Mutating a nanobody against a bacterial oxygenase ferredoxin

The target is the ferredoxin subunit of a non-heme iron oxygenase from Pseudomonadota, a small electron-carrying protein. Its site combines exposed hydrophobic side chains with several acidic ones.

Target sequence: MNWTRIAAVDEVEDDAGMPFKLDGRDLALFRSGGEFFAADNVCTHQYALLTDGYVEDGCVECPLHQAQFDLRTGEPRCAPATQPIRIYPVKVEDEAVYVAVE

Starting nanobody: QVKLEESGGGLVQAGGSLRLSCAASERNENFVAFAWFRQAPGAEREFVAVISWRHGSSYYADSVKGRFTISRDNAKVTVYLQMNNLKREDTAVYFCAVLIRQGGRGRGPVEEYWGQGTQVTVSS

Backbone model:
């Protein structure tokens, strides 16, 4: 795994997300319940960005479709169910958040 | 009700550049994102680019990555599409859209509002 430093832990507000690019991918770093998650930033509808959505209890809600995705697994939670979003490995070391895309 | 006015379209030679503008008629704290779409004659409307109003982050269709840049000017309530290295395949009517959250407080349904479109024609 090739870990890339994305942010300091205090740069991401709890119950919020921060967009970033890594290896040409449009990704998002989310924080919920003090825990960090990395996911695709583009909702299954091609132009909705998940960092514009609502984050609560380890879940993000797409702003356009109001579909909800579990940030740990990427699975949609309920109707309107859509395809899952991709989740990426995250680790915290030395007060910084790292993400791996492979 | 917000109105979007696109401008900057026109005729340009292949390899040339154009800059489109989309001005919103009013400021709205519930703006979520602005997007550009395009529609060629006889084709379905297709996504081109989107920019988050709060974050300023952007996303592009594969067909325009590296050639087009979406940007915003919050003070003018205006979004731009810089189109470089234009190709005949880019010929279309370009539409601006804005996503507005209706419920306030960061949660609620989002509605799409569309401009009238501006023609871009790329000649060989």
């Amino acid at each position: 795994m090739n870990w890339t430093r994305i942010a300091a832990v205090d740069e991401v507000e709890d119950d919020a997300g921060m967009p970033f690019k890594l290896d040409g991918r449009d990704l998002a770093l989310f924080r919920s319940g003090g825990e960090f998650f990395a996911a695709d930033n583009v909702c299954t509808h091609q132009y909705a960005l998940l960092t514009d959505g609502y984050v609560e209890d380890g879940c993000v809600e797409c702003p356009l479709h109001q579909a909800q995705f579990d940030l740990r697994t990427g699975e949609p939670r309920c109707a309107p169910a859509t395809q899952p979003i991709r989740i990426y490995p995250v680790k915290v070391e030395d007060e910084a958040v790292y993400v791996a895309v492979e | 009700q917000v109105k979007l006015e696109e401008s900057g379209g026109g005729l340009v030679q292949a390899g040339g550049s154009l800059r489109l503008s989309c001005a919103a008629s009013e400021r709205n704290e519930n703006f979520v994102a602005f997007a550009w779409f395009r529609q060629a004659p006889g084709a379905e409307r297709e996504f081109v680019a989107v920019i988050s109003w709060r974050h300023g982050s952007s996303y592009y269709a594969d067909s325009v990555k590296g050639r087009f840049t979406i940007s915003r000017d919050n003070a003018k309530v205006t979004v731009y599409l810089q189109m470089n290295n234009l190709k005949r395949e880019d010929t279309a009517v370009y539409f601006c859209a804005v996503l507005i959250r209706q419920g306030g407080r960061g949660r609620g349904p989002v509605e799409e509002y569309w401009g009238q479109g501006t023609q871009v024609t790329v000649s060989s």

Numbering runs sequentially along each chain, without an antibody scheme. All structures and outcomes here were computed, so read every binding effect as a prediction.

Initially, the nanobody surrounded target Y47 with framework, CDR2 and CDR3 side chains. CDR2 also reached target P19 and T51, while CDR3 covered target P63 and L64 and formed salt bridges with target E56 and E61. Each round mutated the nanobody and was compared with the working design, the best one up to that point.

1. S to I at position 52 (CDR2) and R to E at position 101 (CDR3) had a strongly negative predicted binding outlook. S52 had hydrogen-bonded to target D52, and R101 to that residue's backbone. The variant could not be placed reliably, so its contacts are unknown. Losing a hydroxyl and adding negative charge near an aspartate are both plausible causes.

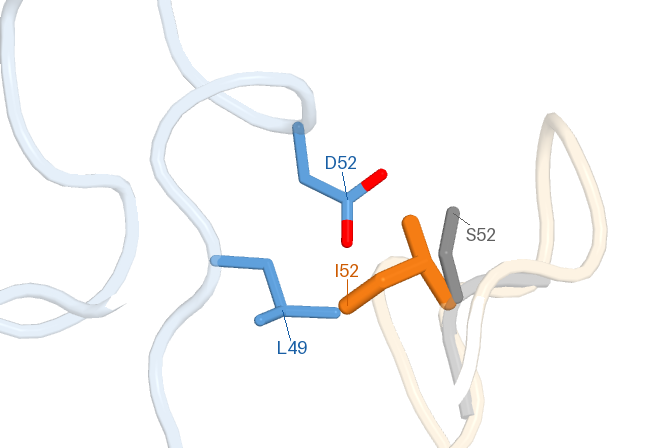
S to I at position 52, overlaid on the earlier pose near target L49 and D52, with the old side chain gray, the new one orange and target residues blue. Each close-up shows one of several predicted models, with close polar atoms joined by dashes; the discussion ignores those that don't recur across predictions.

2. The predicted consequence of H to E at position 55 (CDR2) and G to F at position 106 (CDR3) was weakened binding. H55 had rested against target P19 and T51 and hydrogen-bonded to the T51 backbone, whereas glutamate kept only P19. F106 made firmer contact with target Y54, but that apparently could not offset a carboxylate on a largely nonpolar patch.

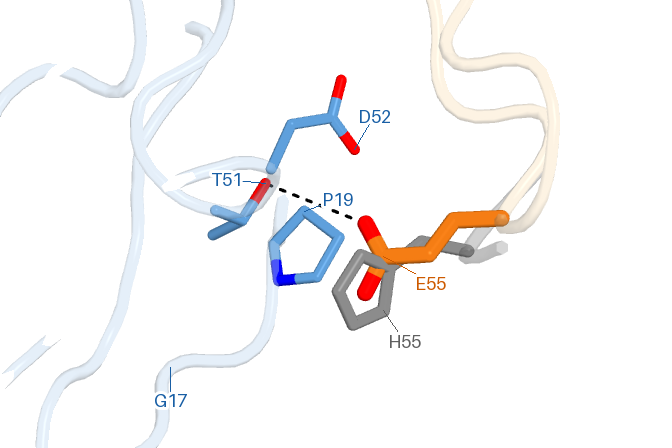
H to E at position 55, with target G17, P19, T51 and D52.

3. For L to R at position 99 and V to L at position 110, both in CDR3, modelled binding was lower. R99 still touched target L64 but traded packing against target Y47 for a hydrogen bond to its backbone. L110 covered target P63 and L64 as valine had. Binder Y59 gained contact with target Y47, but A35, F37 and E112 lost their contacts with it, suggesting a disturbed pocket around that ring.

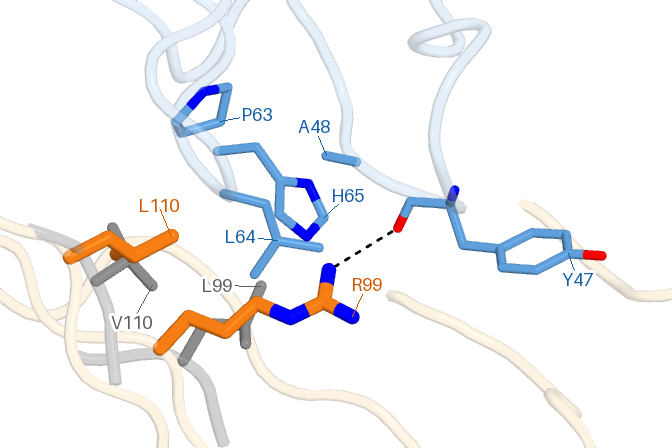
L to R at position 99 and V to L at position 110, with target Y47, P63 and L64.

4. With S to I at position 52 and G to R at position 108 (CDR3), the binding outlook was likely negative. Isoleucine lost the hydrogen bond to target D52 and only grazed target L49, while R108 brushed D52. The pose shifted, pulling binder V32, V50 and H55 away from target D52, L49 and P19, respectively. Together with round 1, this suggested that the serine helped anchor CDR2, though it was never changed alone.

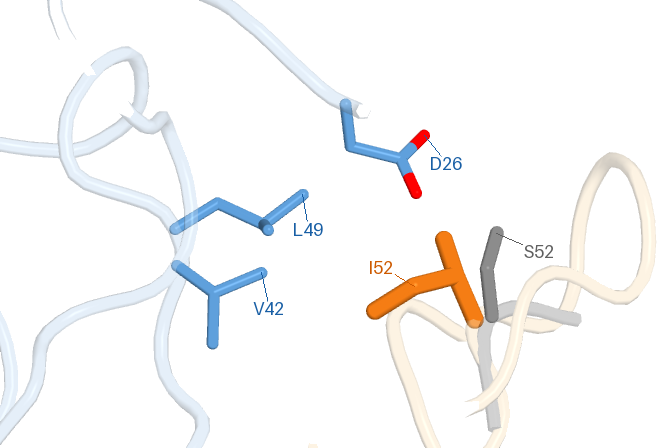
S to I at position 52, with the old binder overlaid on the new pose near target D26, V42 and L49.

5. The expected consequence of S to F at position 58 (CDR2) and G to A at position 108 was roughly preserved binding. F58 leaned on target K21, which serine had only skimmed, and A108 lost glycine's faint contact with target Q66. Both changes seemed peripheral, and the working design stayed.

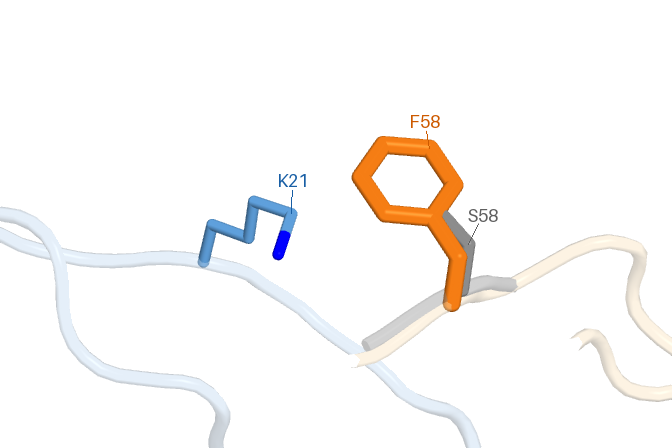
S to F at position 58, beside target K21.

6. For L to M at position 99 and G to H at position 108, predicted binding was about steady. Methionine kept target L64, although both it and binder A35 lost target Y47. H108 found no lasting partner. A flexible hydrophobic residue seemed tolerable at 99, but neither mutation was kept.

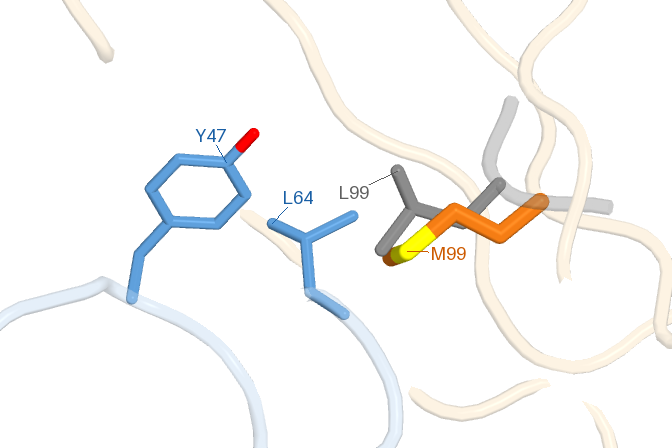
L to M at position 99, with target Y47 and L64.

7. H to F at position 55 and S to F at position 57 (CDR2) had a positive predicted binding outlook. F55 retained contact with target P19 and T51 without histidine's hydrogen bond. S57 had reached only P19, but F57 spread across target P19, F20, K21, D26 and L49. Binder S58 also gained a backbone hydrogen bond to target K21. The large ring probably buried surface that serine had left open. Both mutations entered the working design.

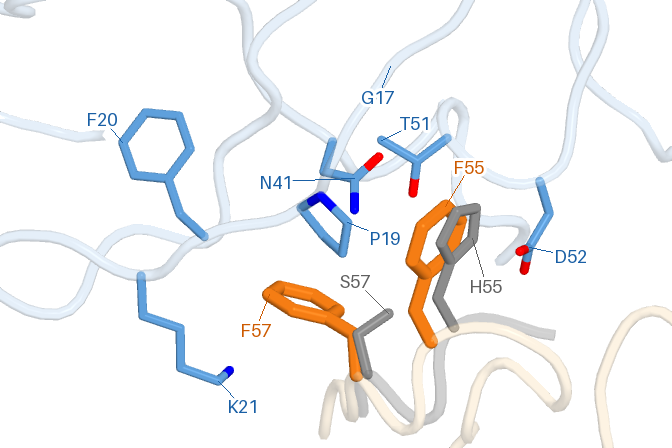
S to F at position 57 and H to F at position 55, with target P19, F20, K21 and T51.

8. The computed consequence of V to A at position 32 (CDR1) and F to S at position 57 was weakened binding. Alanine scarcely reached target D52, which valine had covered. S57 fell back to target P19 alone, and the S58 bond to target K21 vanished. Binder Y59 also lost target D26, and L99 lost target Y47. This supported a ring at 57, although the smaller residue at 32 may have contributed.

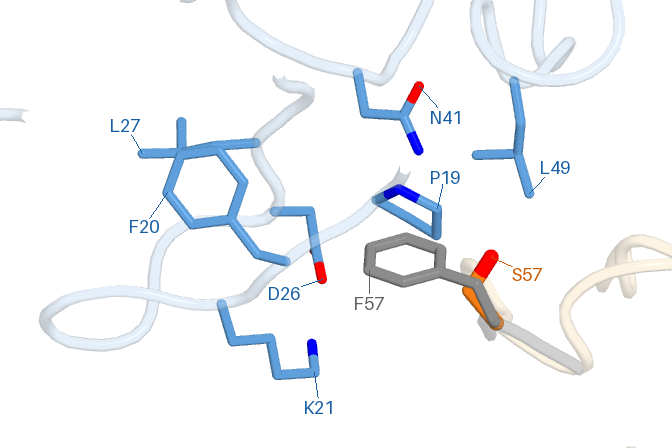
F to S at position 57, with target P19, F20, K21, D26 and L49.

9. For V to N at position 32 and L to T at position 99, expected binding was lower. N32 only brushed target D52 and P63, and T99 touched target L64 in place of Y47. CDR3 loosened too, with R107 losing target E56, V110 losing P63 and E112 losing L64. These more polar residues probably supported the interface less well.

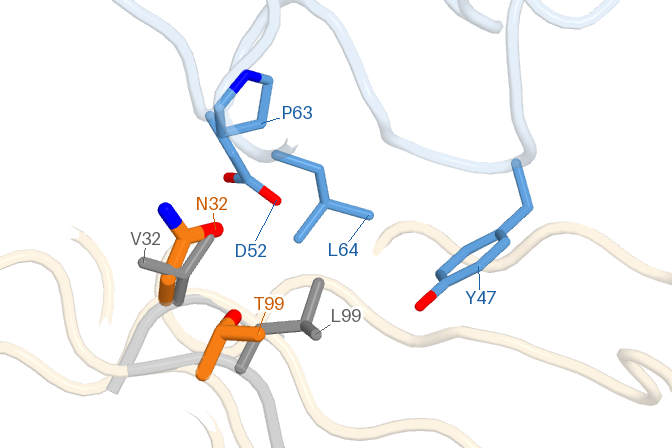
V to N at position 32 and L to T at position 99, with target Y47, D52, P63 and L64.

10. With F to H at position 55 and G to Y at position 106, the binding outlook was likely negative. Histidine kept target P19 and T51 and regained its hydrogen bond to the T51 backbone. Y106 made no persistent contact, where glycine had grazed target Y54. The contacts do not explain the decline, though a nonpolar ring may simply suit position 55 better.

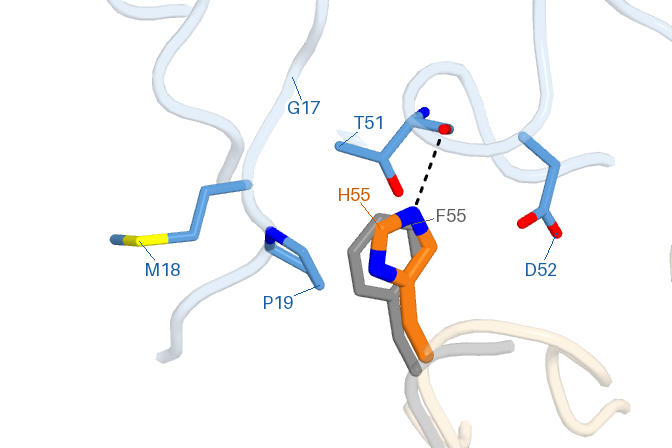
F to H at position 55, with target M18, P19 and T51.

11. The predicted consequence of S to F at position 58 and Y to R at position 59 (CDR2) was greatly weakened binding. F58 kept the backbone bond to target K21 and added packing there. R59 retained tyrosine's contacts with target D26 and V42, adding a salt bridge to D26 and a hydrogen bond to the target Q46 backbone. However, binder V50 and F57 both lost target L49. Since F58 had been tolerated in round 5, arginine was the likelier culprit.

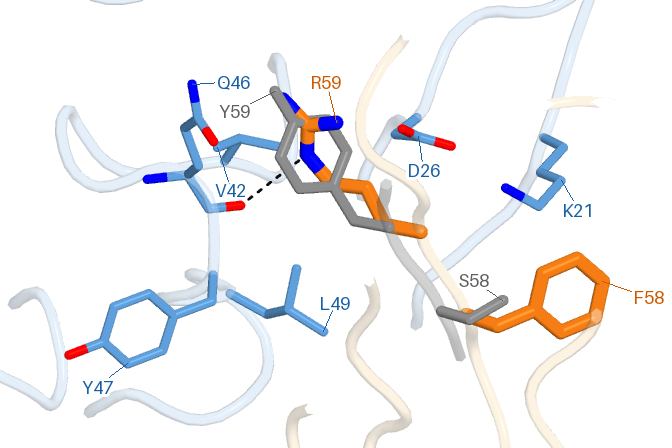
Y to R at position 59 and S to F at position 58, with target K21, D26, V42, Q46 and L49.

12. For Y to R at position 59 and E to W at position 112 (CDR3), modelled binding was far lower. R59 again bonded to target D26 and Q46, while touching V42 and L49. W112 lay against target Y47 and L64 but lacked glutamate's hydrogen bond to Y47. Binder V50, S58 and L99 lost contacts as well. The salt bridge may not have repaid the cost of burying a charge beside hydrophobic residues.

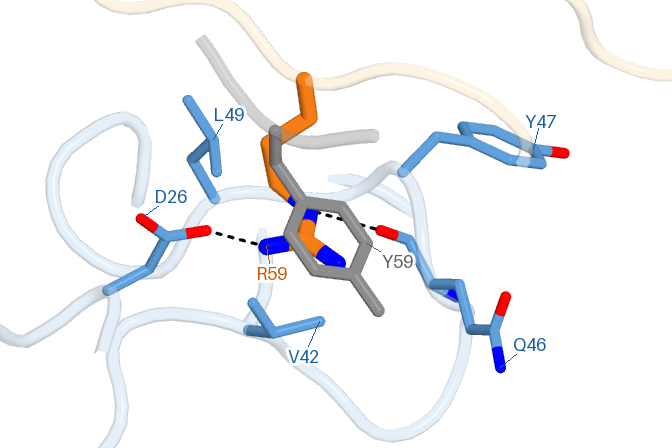
Y to R at position 59, with target D26, V42, Q46 and L49.

13. Y to A at position 59 and G to R at position 106 had a favorable predicted binding outlook. Alanine kept target D26 but lost V42, and R106 merely grazed target Y54, as glycine had. These contacts do not account for the gain, though added positive charge might suit this acidic target. Both mutations joined the working design.

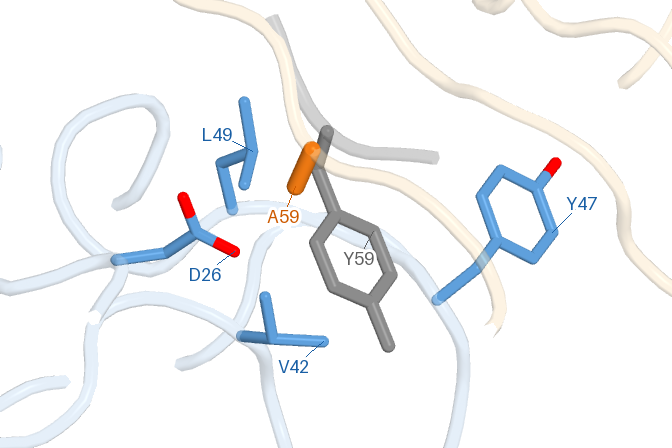
Y to A at position 59, with target D26, V42, Y47 and L49.

14. The expected consequence of V to Y at position 50 (CDR2) and A to Y at position 59 was strengthened binding. V50 had touched target Y47 and L49. Y50 added target A48, plus hydrogen bonds to the L49 backbone and to D52. The restored Y59 covered target D26, V42 and L49 and bonded to the Y47 backbone, while binder F55 gained target M18. The tyrosines appeared to work together, their rings covering nonpolar surface and their hydroxyls finding polar partners. Both were carried forward, along with R106.

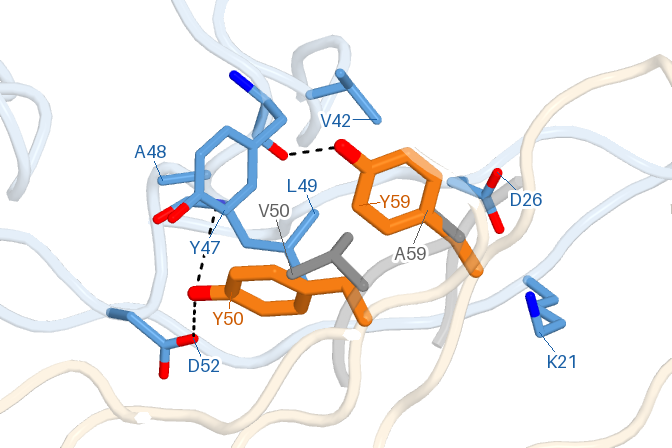
A to Y at position 59 and V to Y at position 50, with target D26, V42, Y47, A48, L49 and D52.

15. For Y to V at position 50 and F to H at position 55, predicted binding was much lower. Valine gave up target A48 and both hydrogen bonds. Histidine recovered its bond to the target T51 backbone but lost M18. Although binder A35 regained target Y47, Y59 lost its Y47 backbone bond and its L49 contact, hinting that Y50 had helped position it.

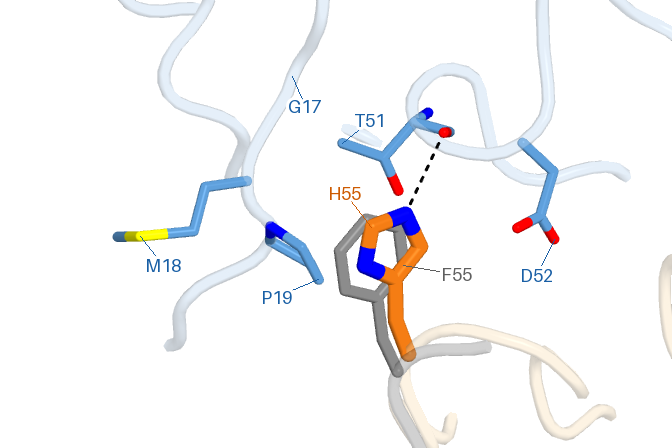
F to H at position 55, with target M18, P19 and T51.

16. With Y to V at position 50 and E to D at position 112, the modelled binding outlook was strongly negative. V50 held only target L49, and binder Y59 lost the same contacts as in round 15. Glutamate had hydrogen-bonded to target Y47 and touched L64. Aspartate engaged neither, presumably because it was one carbon too short.

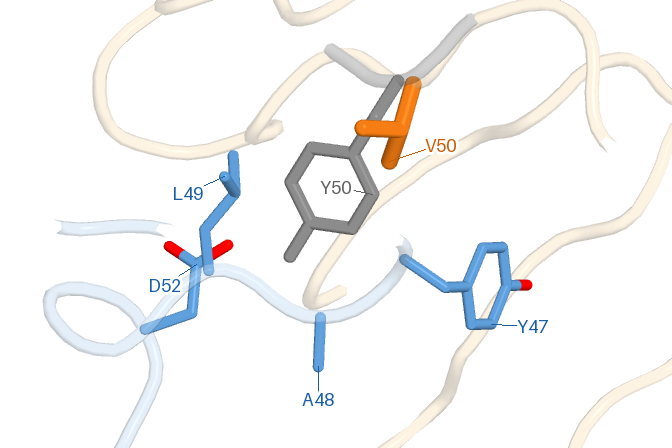
Y to V at position 50, with target Y47, A48, L49 and D52.

17. The computed consequence of Y to G at position 50 and V to I at position 110 was weakened binding. Glycine kept none of tyrosine's contacts, and binder Y59 lost target D26. I110 met target P63 just as valine had, so the missing tyrosine was the more probable cause. The drop was milder than with valine at 50, but the accompanying mutations differed, which prevents ranking the two substitutes.

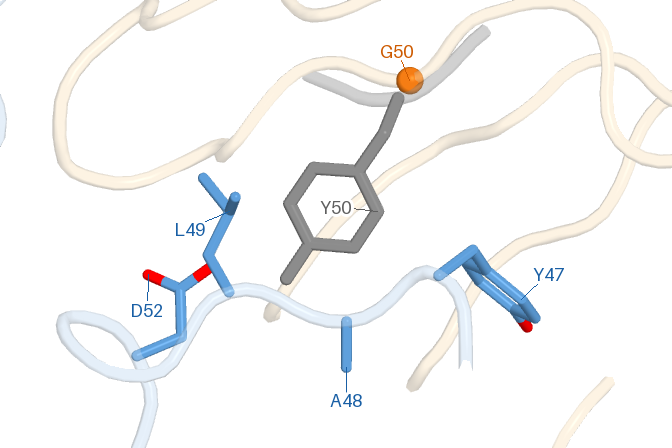
Y to G at position 50, with target Y47, A48, L49 and D52.

18. For Y to L at position 59 and R to A at position 101, expected binding was far lower. Leucine touched target V42, Y47, A48 and L49 but lost D26 and the Y47 backbone bond. Alanine lost arginine's bond to the target D52 backbone. Binder F37 and Y50 also lost target Y47, and F57 lost D26. Because alanine at 59 had featured in an improved design and round 1 had also removed R101, that arginine may have mattered considerably, though neither round isolated it.

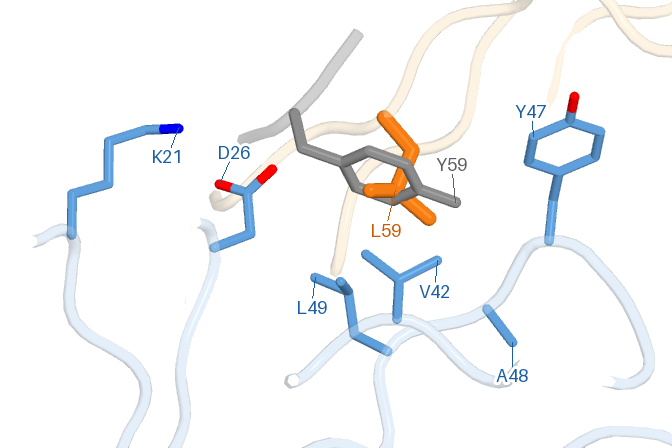
Y to L at position 59, with target D26, V42, Y47, A48 and L49.

The best design came from round 14, with a confidently modelled interface and far better predicted binding than the start. It carried V to Y at position 50, H to F at position 55, S to F at position 57 and G to R at position 106. In that model, R106 hydrogen-bonded to the backbone of target D15.

Best design: QVKLEESGGGLVQAGGSLRLSCAASERNENFVAFAWFRQAPGAEREFVAYISWRFGFSYYADSVKGRFTISRDNAKVTVYLQMNNLKREDTAVYFCAVLIRQGGRRRGPVEEYWGQGTQVTVSS

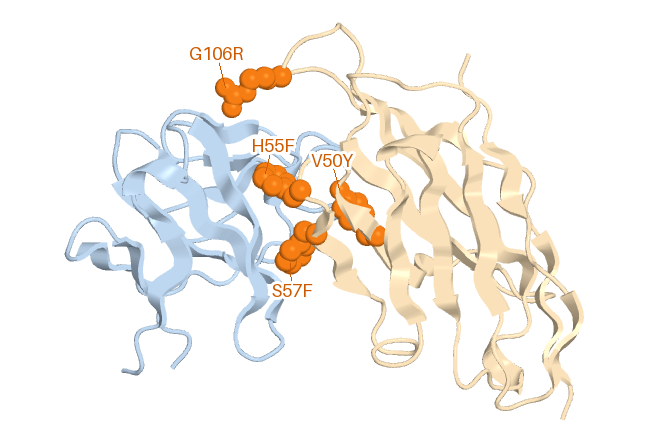
The whole final complex, with the target pale blue, the nanobody pale orange and side chains that differ from the start shown as orange spheres.

For this target, the predictions favor an aromatic CDR2. That means phenylalanines at 55 and 57 over the target strand from M18 to K21, and tyrosines at 50 and 59 combining packing with hydrogen bonds around target Y47 to L49. The tyrosine at 59 looked most useful alongside Y50.

They also favor keeping target Y47 enclosed by binder F37, F47, a hydrophobic residue at 99 and a full-length glutamate at 112. Target D52 appears best served by binder V32 for packing and by Y50, S52 and R101 for hydrogen bonds. Binder V110 covers target P63, R107 pairs with target E56 and E61, and arginine is the preferred residue among those tried at 106. Positions 58 and 108 looked more forgiving.

Since mutations came in pairs, individual blame is uncertain, but the predictions argue against arginine at 59, arginine or threonine at 99, isoleucine at 52, glutamate or histidine at 55, shrinking 32, 50 or 57, and replacing R101 or E112. An extra salt bridge or hydrogen bond did not guarantee better predicted binding, particularly when nearby packing was lost.